A binder for this site on large ribosomal subunit protein bL21 has to satisfy several kinds of chemistry at once. Exposed backbone groups need hydrogen bond partners, leucines offer scattered nonpolar surface, and lysines and arginines sit among acidic residues, so a charge that suits one neighbour can repel the next.

Target sequence: MYAIVLIGNKQYKVSEGESILVDKLLKNDGEELVIESVLMINKESESIIGNPSIKNAKVIAEVTTQTKGPKVISFKRRRKKGYKKTRGHRTELTELKIKKIQVE

Starting antibody Fv: VH: QVQLVQSGAEVKKPGASVKVSCKGSGYTFKYSFIHWVRQAPGQRLEWIGEINPRRGKAYYNQKFKGRVTLTVDISASTAYMELSSLRSEDTAVYYCARDADELSSGQLLDVWGQGTLVTVSS VL: DVVMTQSPLSLPVTPGEPASISCRSSQSDFEENQLLTVNWYLQKPGQSPQLLIYGNLFRASGVPDRFSGSGSGTDFTLKISRVEAEDVGVYYCMQDWDGFYTFGQGTKVEIK

In silico complex, binder last:
Amino acid sequence: MYAIVLIGNKQYKVSEGESILVDKLLKNDGEELVIESVLMINKESESIIGNPSIKNAKVIAEVTTQTKGPKVISFKRRRKKGYKKTRGHRTELTELKIKKIQVE
Amino acid sequence: QVQLVQSGAEVKKPGASVKVSCKGSGYTFKYSFIHWVRQAPGQRLEWIGEINPRRGKAYYNQKFKGRVTLTVDISASTAYMELSSLRSEDTAVYYCARDADELSSGQLLDVWGQGTLVTVSS
Amino acid sequence: DVVMTQSPLSLPVTPGEPASISCRSSQSDFEENQLLTVNWYLQKPGQSPQLLIYGNLFRASGVPDRFSGSGSGTDFTLKISRVEAEDVGVYYCMQDWDGFYTFGQGTKVEIK
């Protein structure tokens, strides 16, 4: 089972128990987030698709770490030198633990 | 209810500096990035930079590197943009805008100030 | 550099008719489990920009349901099902790419 959610300017694929890295949030470690912009929930036997979001669906997450250090992406991009020149760099990330995906 | 109110119009000579203020109300100031965006006459919107109010850390468009400074006064719920070594091409309306808090995920630049006209004339 | 390209740049309309504005991002990098979105803003004559659509799809508070957004990847669209007189102004798409905010050129919508 997974969900597609909007967090900041990006859509993320998330599953219960997963940790994901998102662009930095101004929350403290240990704080809980309720994500209501749930676009889709895929279960093995069915999919629930929002218009644009699923009514009464939410994803519960916890801020676990404020971190730096891009994933491998920044070092694997074809244009990474030009990319770094263009940006003053937001390398700050927030780690979220996905605790629950619920409908209803 | 959520508002950003900017300081009034400025007329400057080339080589001078300008400091524009942006006071936020109706929300918790430290939980939202403040952005600065300008619009020269007949031109598109151009992003100048952002500041994290909680930490006072700013990030800049490299086009303005060395000439722009973003600061905040948390106790006054006010952000500031200072632009130095002014040129005629810096004539523009300067906006502040915020990102919504995490409960309103995805709503970037959801509230804008009224804009501050800065005129640089020789 | 990321470039956001809007089409058309000028869009004269008759009230009651639909309007469609496209926006293309030059950024095609895709993370496996994350996709970038765009926001749409309207700047009415003499006013500050206002948020219309966020995350490609969601209407901001108070935005009428005649406004809708769509798209994915690098191609995004704003639609107005029936243009009204108060809809005139310049429409901008915007993308936050790795912390750098980039606006399109703007599309001027006006009543003919």

H: and L: mark the binder's heavy and light chains, and residues without a prefix belong to the target. Numbering is sequential along each chain. Each candidate is compared with the baseline, meaning the best design so far. All structures and outcomes here are computed, and none has been confirmed by experiment.

## Candidate 1: H:R54E, L:T37N, L:G55D

Together, H:R54E, L:T37N and L:G55D underperform in silico. In the baseline, H:R54 in CDR-H2 hydrogen bonds to N28 and the L26 backbone, L:T37 in CDR-L1 pairs with the N9 backbone, and L:G55 lies lightly against L6 and Q11. The candidate has no reliable pose. Losing arginine's donors or crowding the glycine site could be responsible, but the effects cannot be separated.

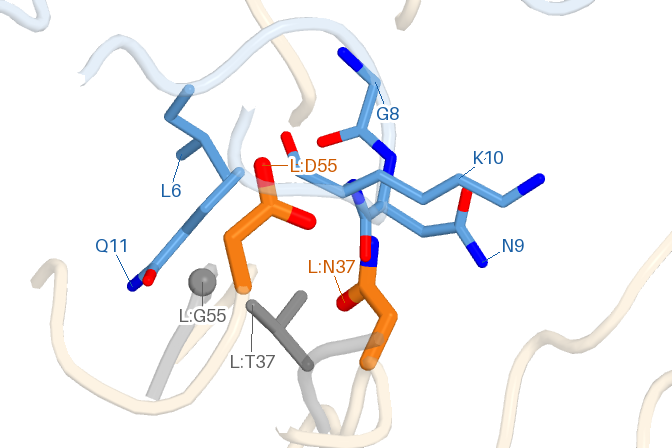
L:T37N and L:G55D overlaid on the baseline pose near N9 and Q11, with old side chains gray, new ones orange and target residues blue. Each close-up shows one of several predicted models, with close polar atoms joined by dashes; some don't hold up in repeat predictions, and the text doesn't count them.

## Candidate 2: L:Y54L

L:Y54L is expected to hurt. This framework tyrosine rests against target L6, and with leucine the complex cannot be placed confidently. Leucine is still nonpolar, so the ring's reach or flat face may be what matters.

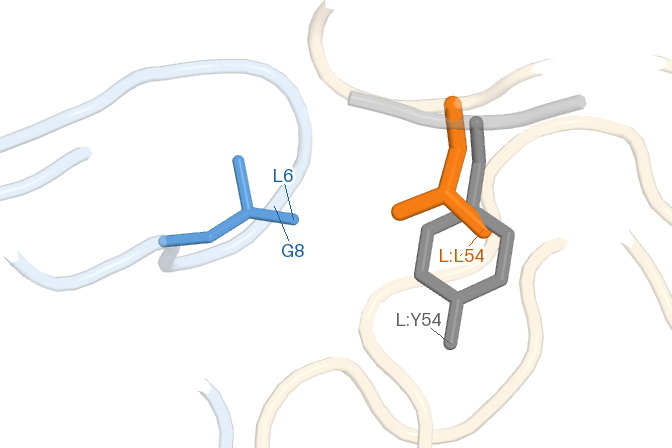
L:Y54L beside target L6 and G8.

## Candidate 3: H:S105K, L:Q34Y, L:G55H

The predicted effect of H:S105K, L:Q34Y and L:G55H is negative. H:S105 hydrogen bonds to the G8 backbone, while L:Q34 bonds to K10 and leans on Y12. All three replacements add bulk near this stretch, which suggests crowding, although the new contacts are too uncertain to read.

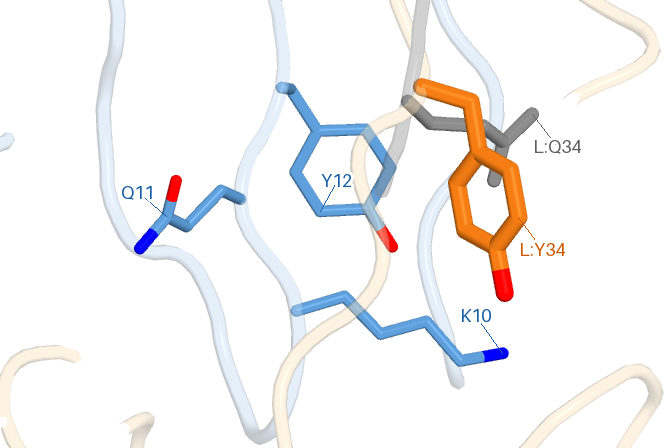
L:Q34Y with target K10, Q11 and Y12.

## Candidate 4: L:D98I

L:D98I underperforms in silico. The CDR-L3 aspartate forms a salt bridge with R87, whereas the candidate yields no dependable binding geometry. An isoleucine side chain offers arginine neither a charge nor a hydrogen bond acceptor, so the loss of a polar partner is a plausible cause.

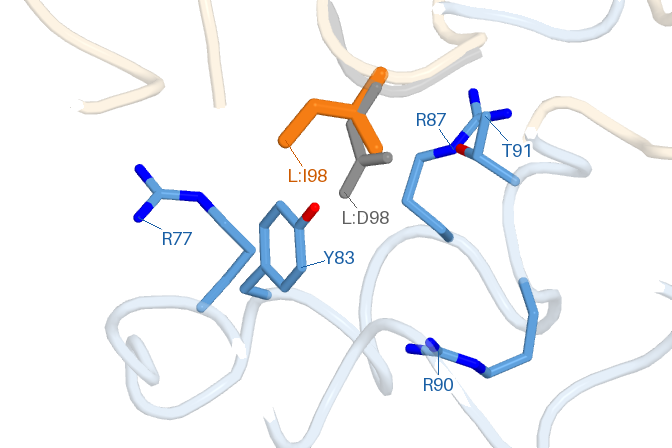
L:D98I among target R77, R87, R90 and T91.

## Candidate 5: H:S105E

For H:S105E, the predicted effect is negative. Serine's hydroxyl in CDR-H3 bonds to the G8 backbone; where glutamate would sit is unresolved. Lysine here is also part of a losing candidate, so size may matter more than the sign of the charge.

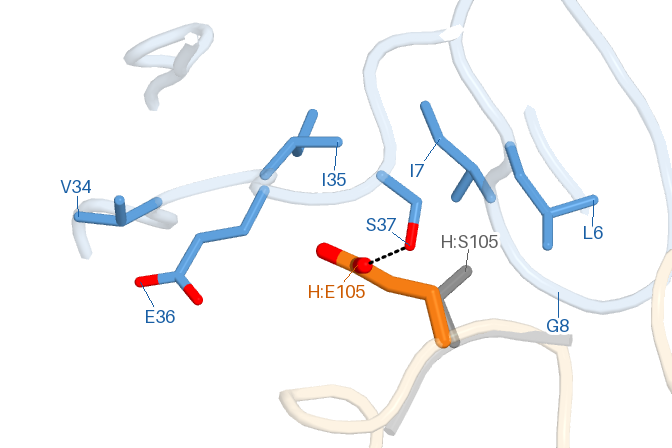
H:S105E near target G8, E36 and S37.

## Candidate 6: L:L36T, L:T37L, L:F100H

Combining L:L36T, L:T37L and L:F100H is expected to hurt. L:L36 lies against K10, L:T37 fits against N9 and Q11, and L:F100 has no consistent partner. No trustworthy pose emerges. Swapping the beta-branched threonine with its neighbour might disturb backbone pairing with N9, but no substitution is isolated.

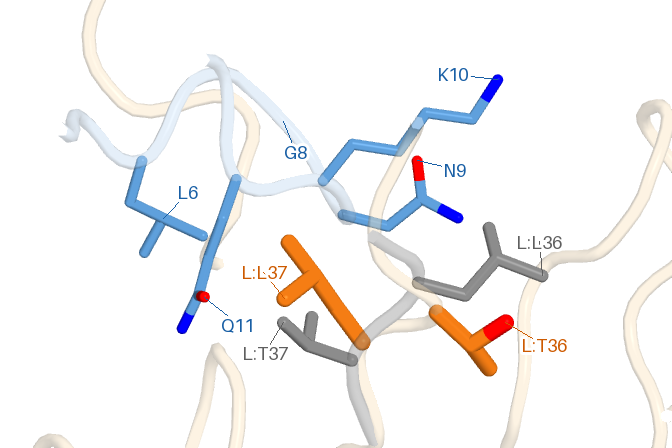
L:L36T and L:T37L superimposed on the baseline pose beside N9, K10 and Q11.

## Candidate 7: H:G106D

In silico, H:G106D underperforms. The glycine only grazes target L6 and G8, and the aspartate version cannot be positioned with confidence. CDR-H3 may need glycine's backbone freedom here, or there may be little room for a solvated carboxylate.

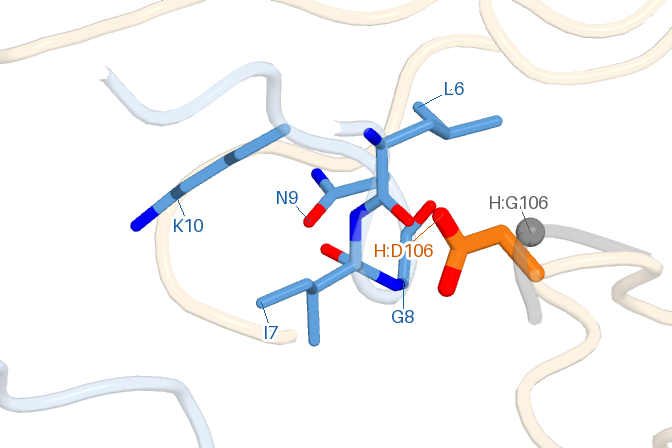
H:G106D laid onto the baseline pose near target L6, G8 and N9.

## Candidate 8: L:F100P

L:F100P has a negative predicted effect. The phenylalanine makes no stable target contact in the baseline and the candidate's pose is uncertain, so contacts do not explain this. Proline restricts the backbone and could reshape CDR-L3.

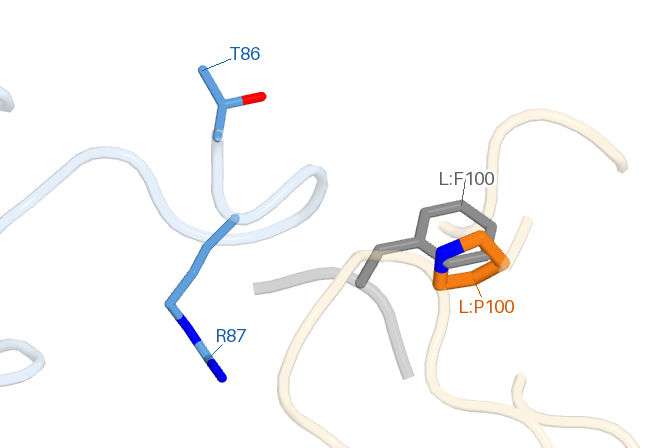
L:F100P with target T86 and R87.

## Candidate 9: L:Q34E

L:Q34E is expected to hurt. Glutamine hydrogen bonds to K10 and contacts Y12. A glutamate next to that lysine looks attractive on paper, yet no convincing complex is modelled. Since the shapes are nearly identical, the site may prefer a neutral amide, which costs less to desolvate.

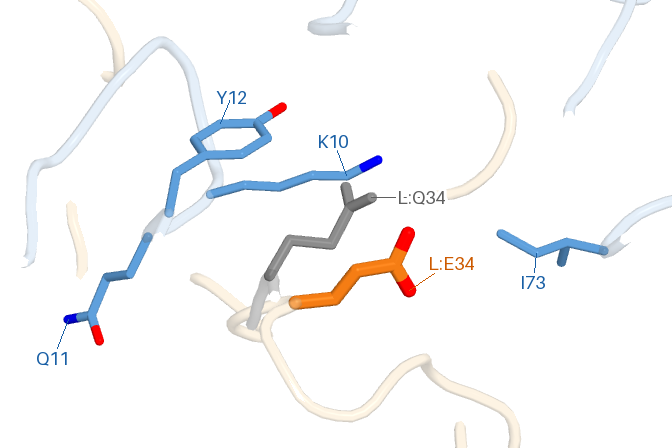
L:Q34E overlaid on the baseline pose with K10 and Y12.

## Candidate 10: L:F58T

The L:F58T candidate underperforms in silico. This CDR-L2 phenylalanine covers a largely nonpolar patch formed by target L6, S37, L39, P52 and S53. Threonine is probably too small and polar to do the same, though its placement is unreliable. The starting design remains the baseline.

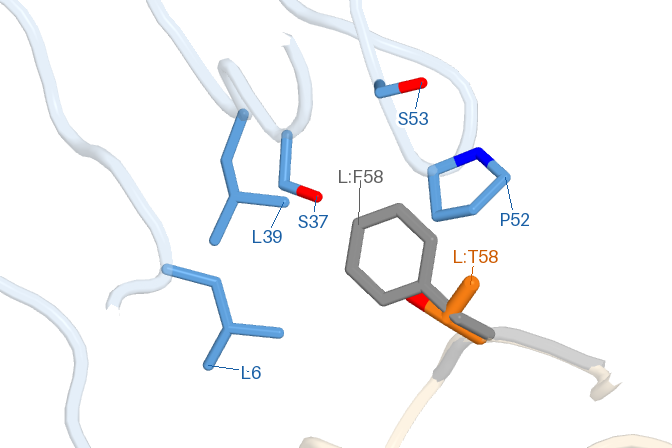
L:F58T on the baseline pose, with target L6, S37, L39, P52 and S53.

## Candidate 11: H:N52G

H:N52G outperforms the baseline in silico by a wide margin. The CDR-H2 asparagine only brushes K24 and L26, and glycine keeps just a faint contact with L26. The larger changes are nearby: H:F33 now contacts K24, H:E50 moves its salt bridge from R90 to K24, and H:R55 no longer sits close to that lysine's like charge. H:R54 also gains packing against N28, while L:D96 loses its bridge to R90.

Removing the side chain may let the surrounding residues settle around K24. H:N52G is carried forward.

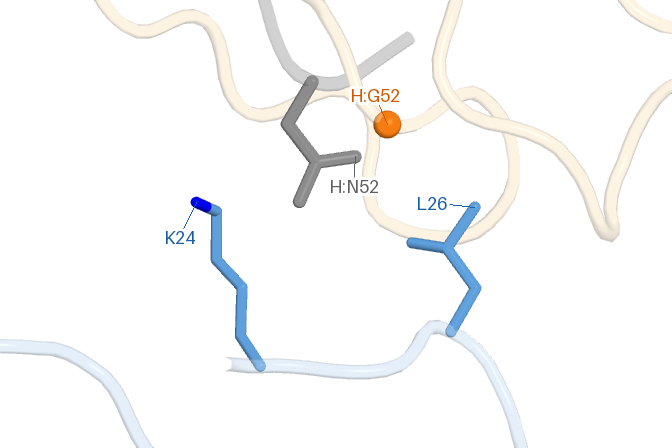
H:N52G beside target K24 and L26.

## Candidate 12: H:R54K

The predicted effect of H:R54K is negative. In the new baseline, arginine bonds to the L26 backbone, rests on N28 and forms a salt bridge with E31. Lysine hardly engages any of them. Positive charge alone therefore seems insufficient, and the longer reach and multiple donors of arginine probably count.

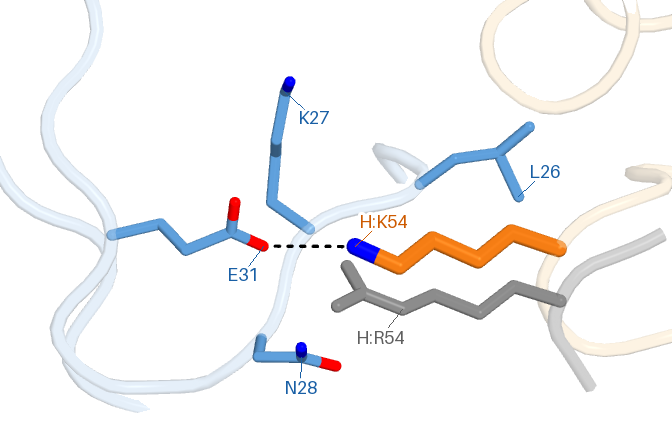
H:R54K with target L26, N28 and E31.

## Candidate 13: H:E50W, H:Y59W, H:E102M

H:E50W, H:Y59W and H:E102M together are expected to hurt badly. They remove the carboxylates that pair H:E50 with K24 and H:E102 with K27, along with the tyrosine that hydrogen bonds to E92. No credible pose remains. Largely nonpolar replacements likely suit this charged region poorly, though the share of each is unknown.

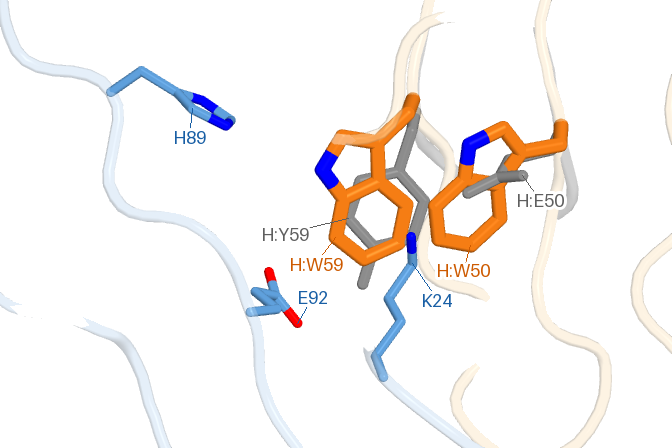
H:E50W and H:Y59W superimposed on the baseline pose near K24, H89 and E92.

## Candidate 14: H:Y31D, H:D101S, L:D98Y

With H:Y31D, H:D101S and L:D98Y, the predicted effect is positive. L:D98, which in this baseline bonds to T91, gives way to a tyrosine that hydrogen bonds to R87. Unlike the earlier isoleucine, it remains a polar partner. H:D31 keeps a glancing contact with L26, and H:S101 just reaches G8, where aspartate had no steady contact.

The pose shifts, bringing H:E102 against L26, while H:R54 loses its packing on N28 and H:R55 leaves L26 and K27. No single substitution can take the credit, and all three join the baseline.

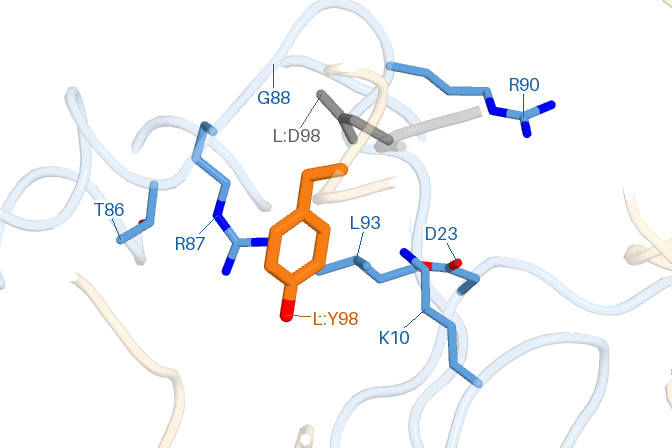
L:D98Y among target K10, D23, R87 and R90.

## Candidate 15: H:L103I, L:L57F, L:Y101Q

The set H:L103I, L:L57F and L:Y101Q underperforms severely in silico. Of the original residues, only L:L57 consistently touches the target, at P52, and the candidate's binding mode is unresolved. Phenylalanine might crowd that spot, or the other substitutions might alter loop support; the contacts cannot decide.

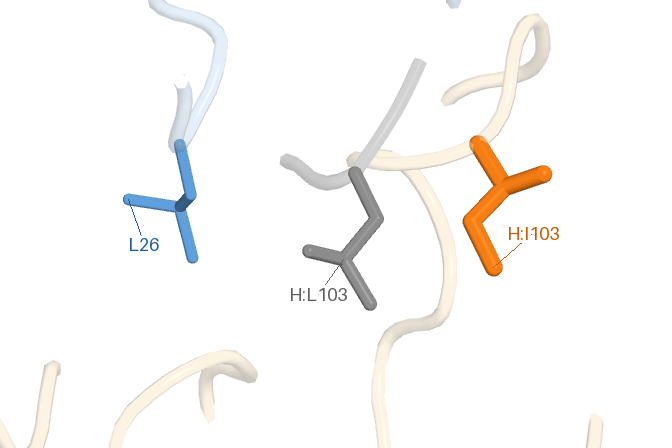
H:L103I near target L26.

## Candidate 16: L:N56S

The predicted effect of L:N56S is essentially neutral. Neither side chain holds a target contact from this CDR-L2 position, which fits the result even though the pose moves. The baseline keeps asparagine.

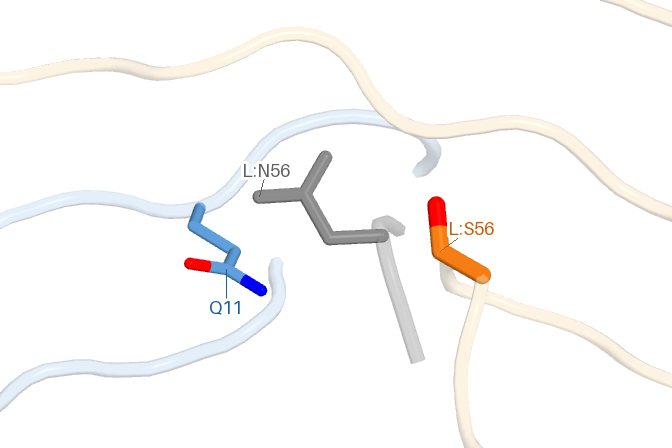
L:N56S with target Q11.

## Candidate 17: H:Q107S

H:Q107S is expected to hurt greatly. Glutamine has no persistent target contact, yet serine leaves the complex poorly defined. Direct contacts offer no explanation; a role in holding the shape of CDR-H3 is one possibility.

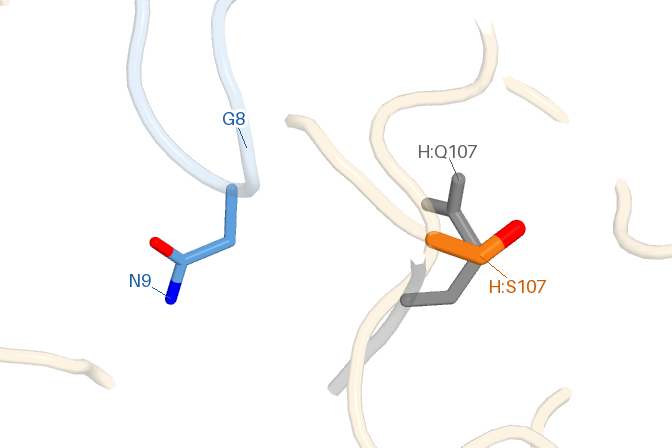
H:Q107S near target G8 and N9.

## Candidate 18: H:F33K

H:F33K outperforms the baseline in silico and is kept. This CDR-H1 phenylalanine no longer has a steady target contact, and lysine makes none either, so the benefit is presumably indirect. As the pose shifts, L:D96 gains a backbone hydrogen bond to K10, and H:Y59 trades its bond to E92 for one to the R90 backbone. There are apparent costs too: H:K57 approaches the like charge of K68, and L:F58 loses S37 and S53.

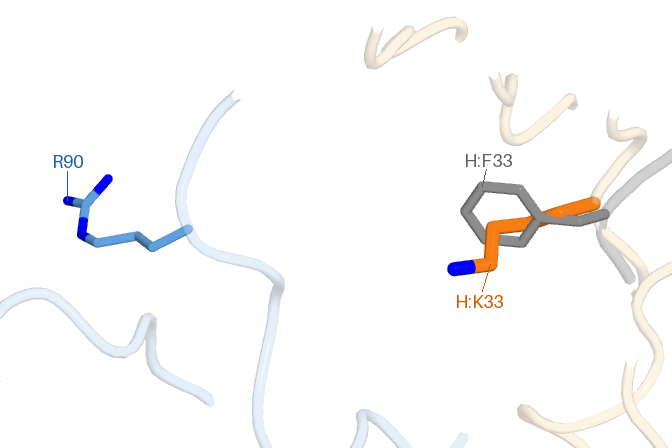
H:F33K with target R90.

## The resulting design

The best design overall carries H:Y31D, H:F33K, H:N52G, H:D101S and L:D98Y. It far outperforms the start in silico, and its interface is predicted with moderate confidence.

Final sequence: VH: QVQLVQSGAEVKKPGASVKVSCKGSGYTFKDSKIHWVRQAPGQRLEWIGEIGPRRGKAYYNQKFKGRVTLTVDISASTAYMELSSLRSEDTAVYYCARDASELSSGQLLDVWGQGTLVTVSS VL: DVVMTQSPLSLPVTPGEPASISCRSSQSDFEENQLLTVNWYLQKPGQSPQLLIYGNLFRASGVPDRFSGSGSGTDFTLKISRVEAEDVGVYYCMQDWYGFYTFGQGTKVEIK

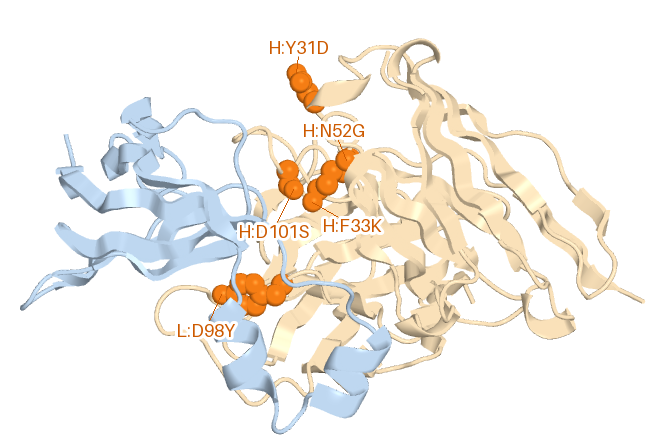
The whole final complex, with the target pale blue, the binder pale orange and side chains that differ from the start as orange spheres.

## What the target wants

The predictions favor a CDR-L1 that runs along the target's N9 to K13 segment. In the final model, L:N33 and L:L35 pair backbone to backbone with K13 and Q11, a neutral amide at L:Q34 bonds to K10, and L:T37 bonds to the Q11 backbone. From CDR-L3, L:D96 adds a salt bridge to K10. Beside this polar core, the patch of target L6, L39 and P52 is best served by the aromatic rings of L:Y54 and L:F58, accompanied by L:L57.

Around the charged regions, the predictions favor side chains able to make polar contacts. H:Y59 lies against H89 and R90, H:E102 sits along K24 and L26, and arginine is preferred to lysine at H:54. A hydrogen bonding residue appears to suit L:98. The contacts of those last two positions vary with the pose and do not persist in the final model. Glycine at H:52 gives the largest predicted gain from a single substitution, and lysine at H:33 also helps, both apparently indirectly.

The predictions argue against larger, charged residues at H:S105 and H:G106, proline at L:F100, and replacing the heavy chain's polar contacts wholesale with nonpolar bulk. Enlarging L:G55 is suspect as well, though it is only tested in combinations. Finally, a residue without target contacts is not necessarily free to change: L:N56 tolerates serine in silico, while H:Q107 is best left as glutamine.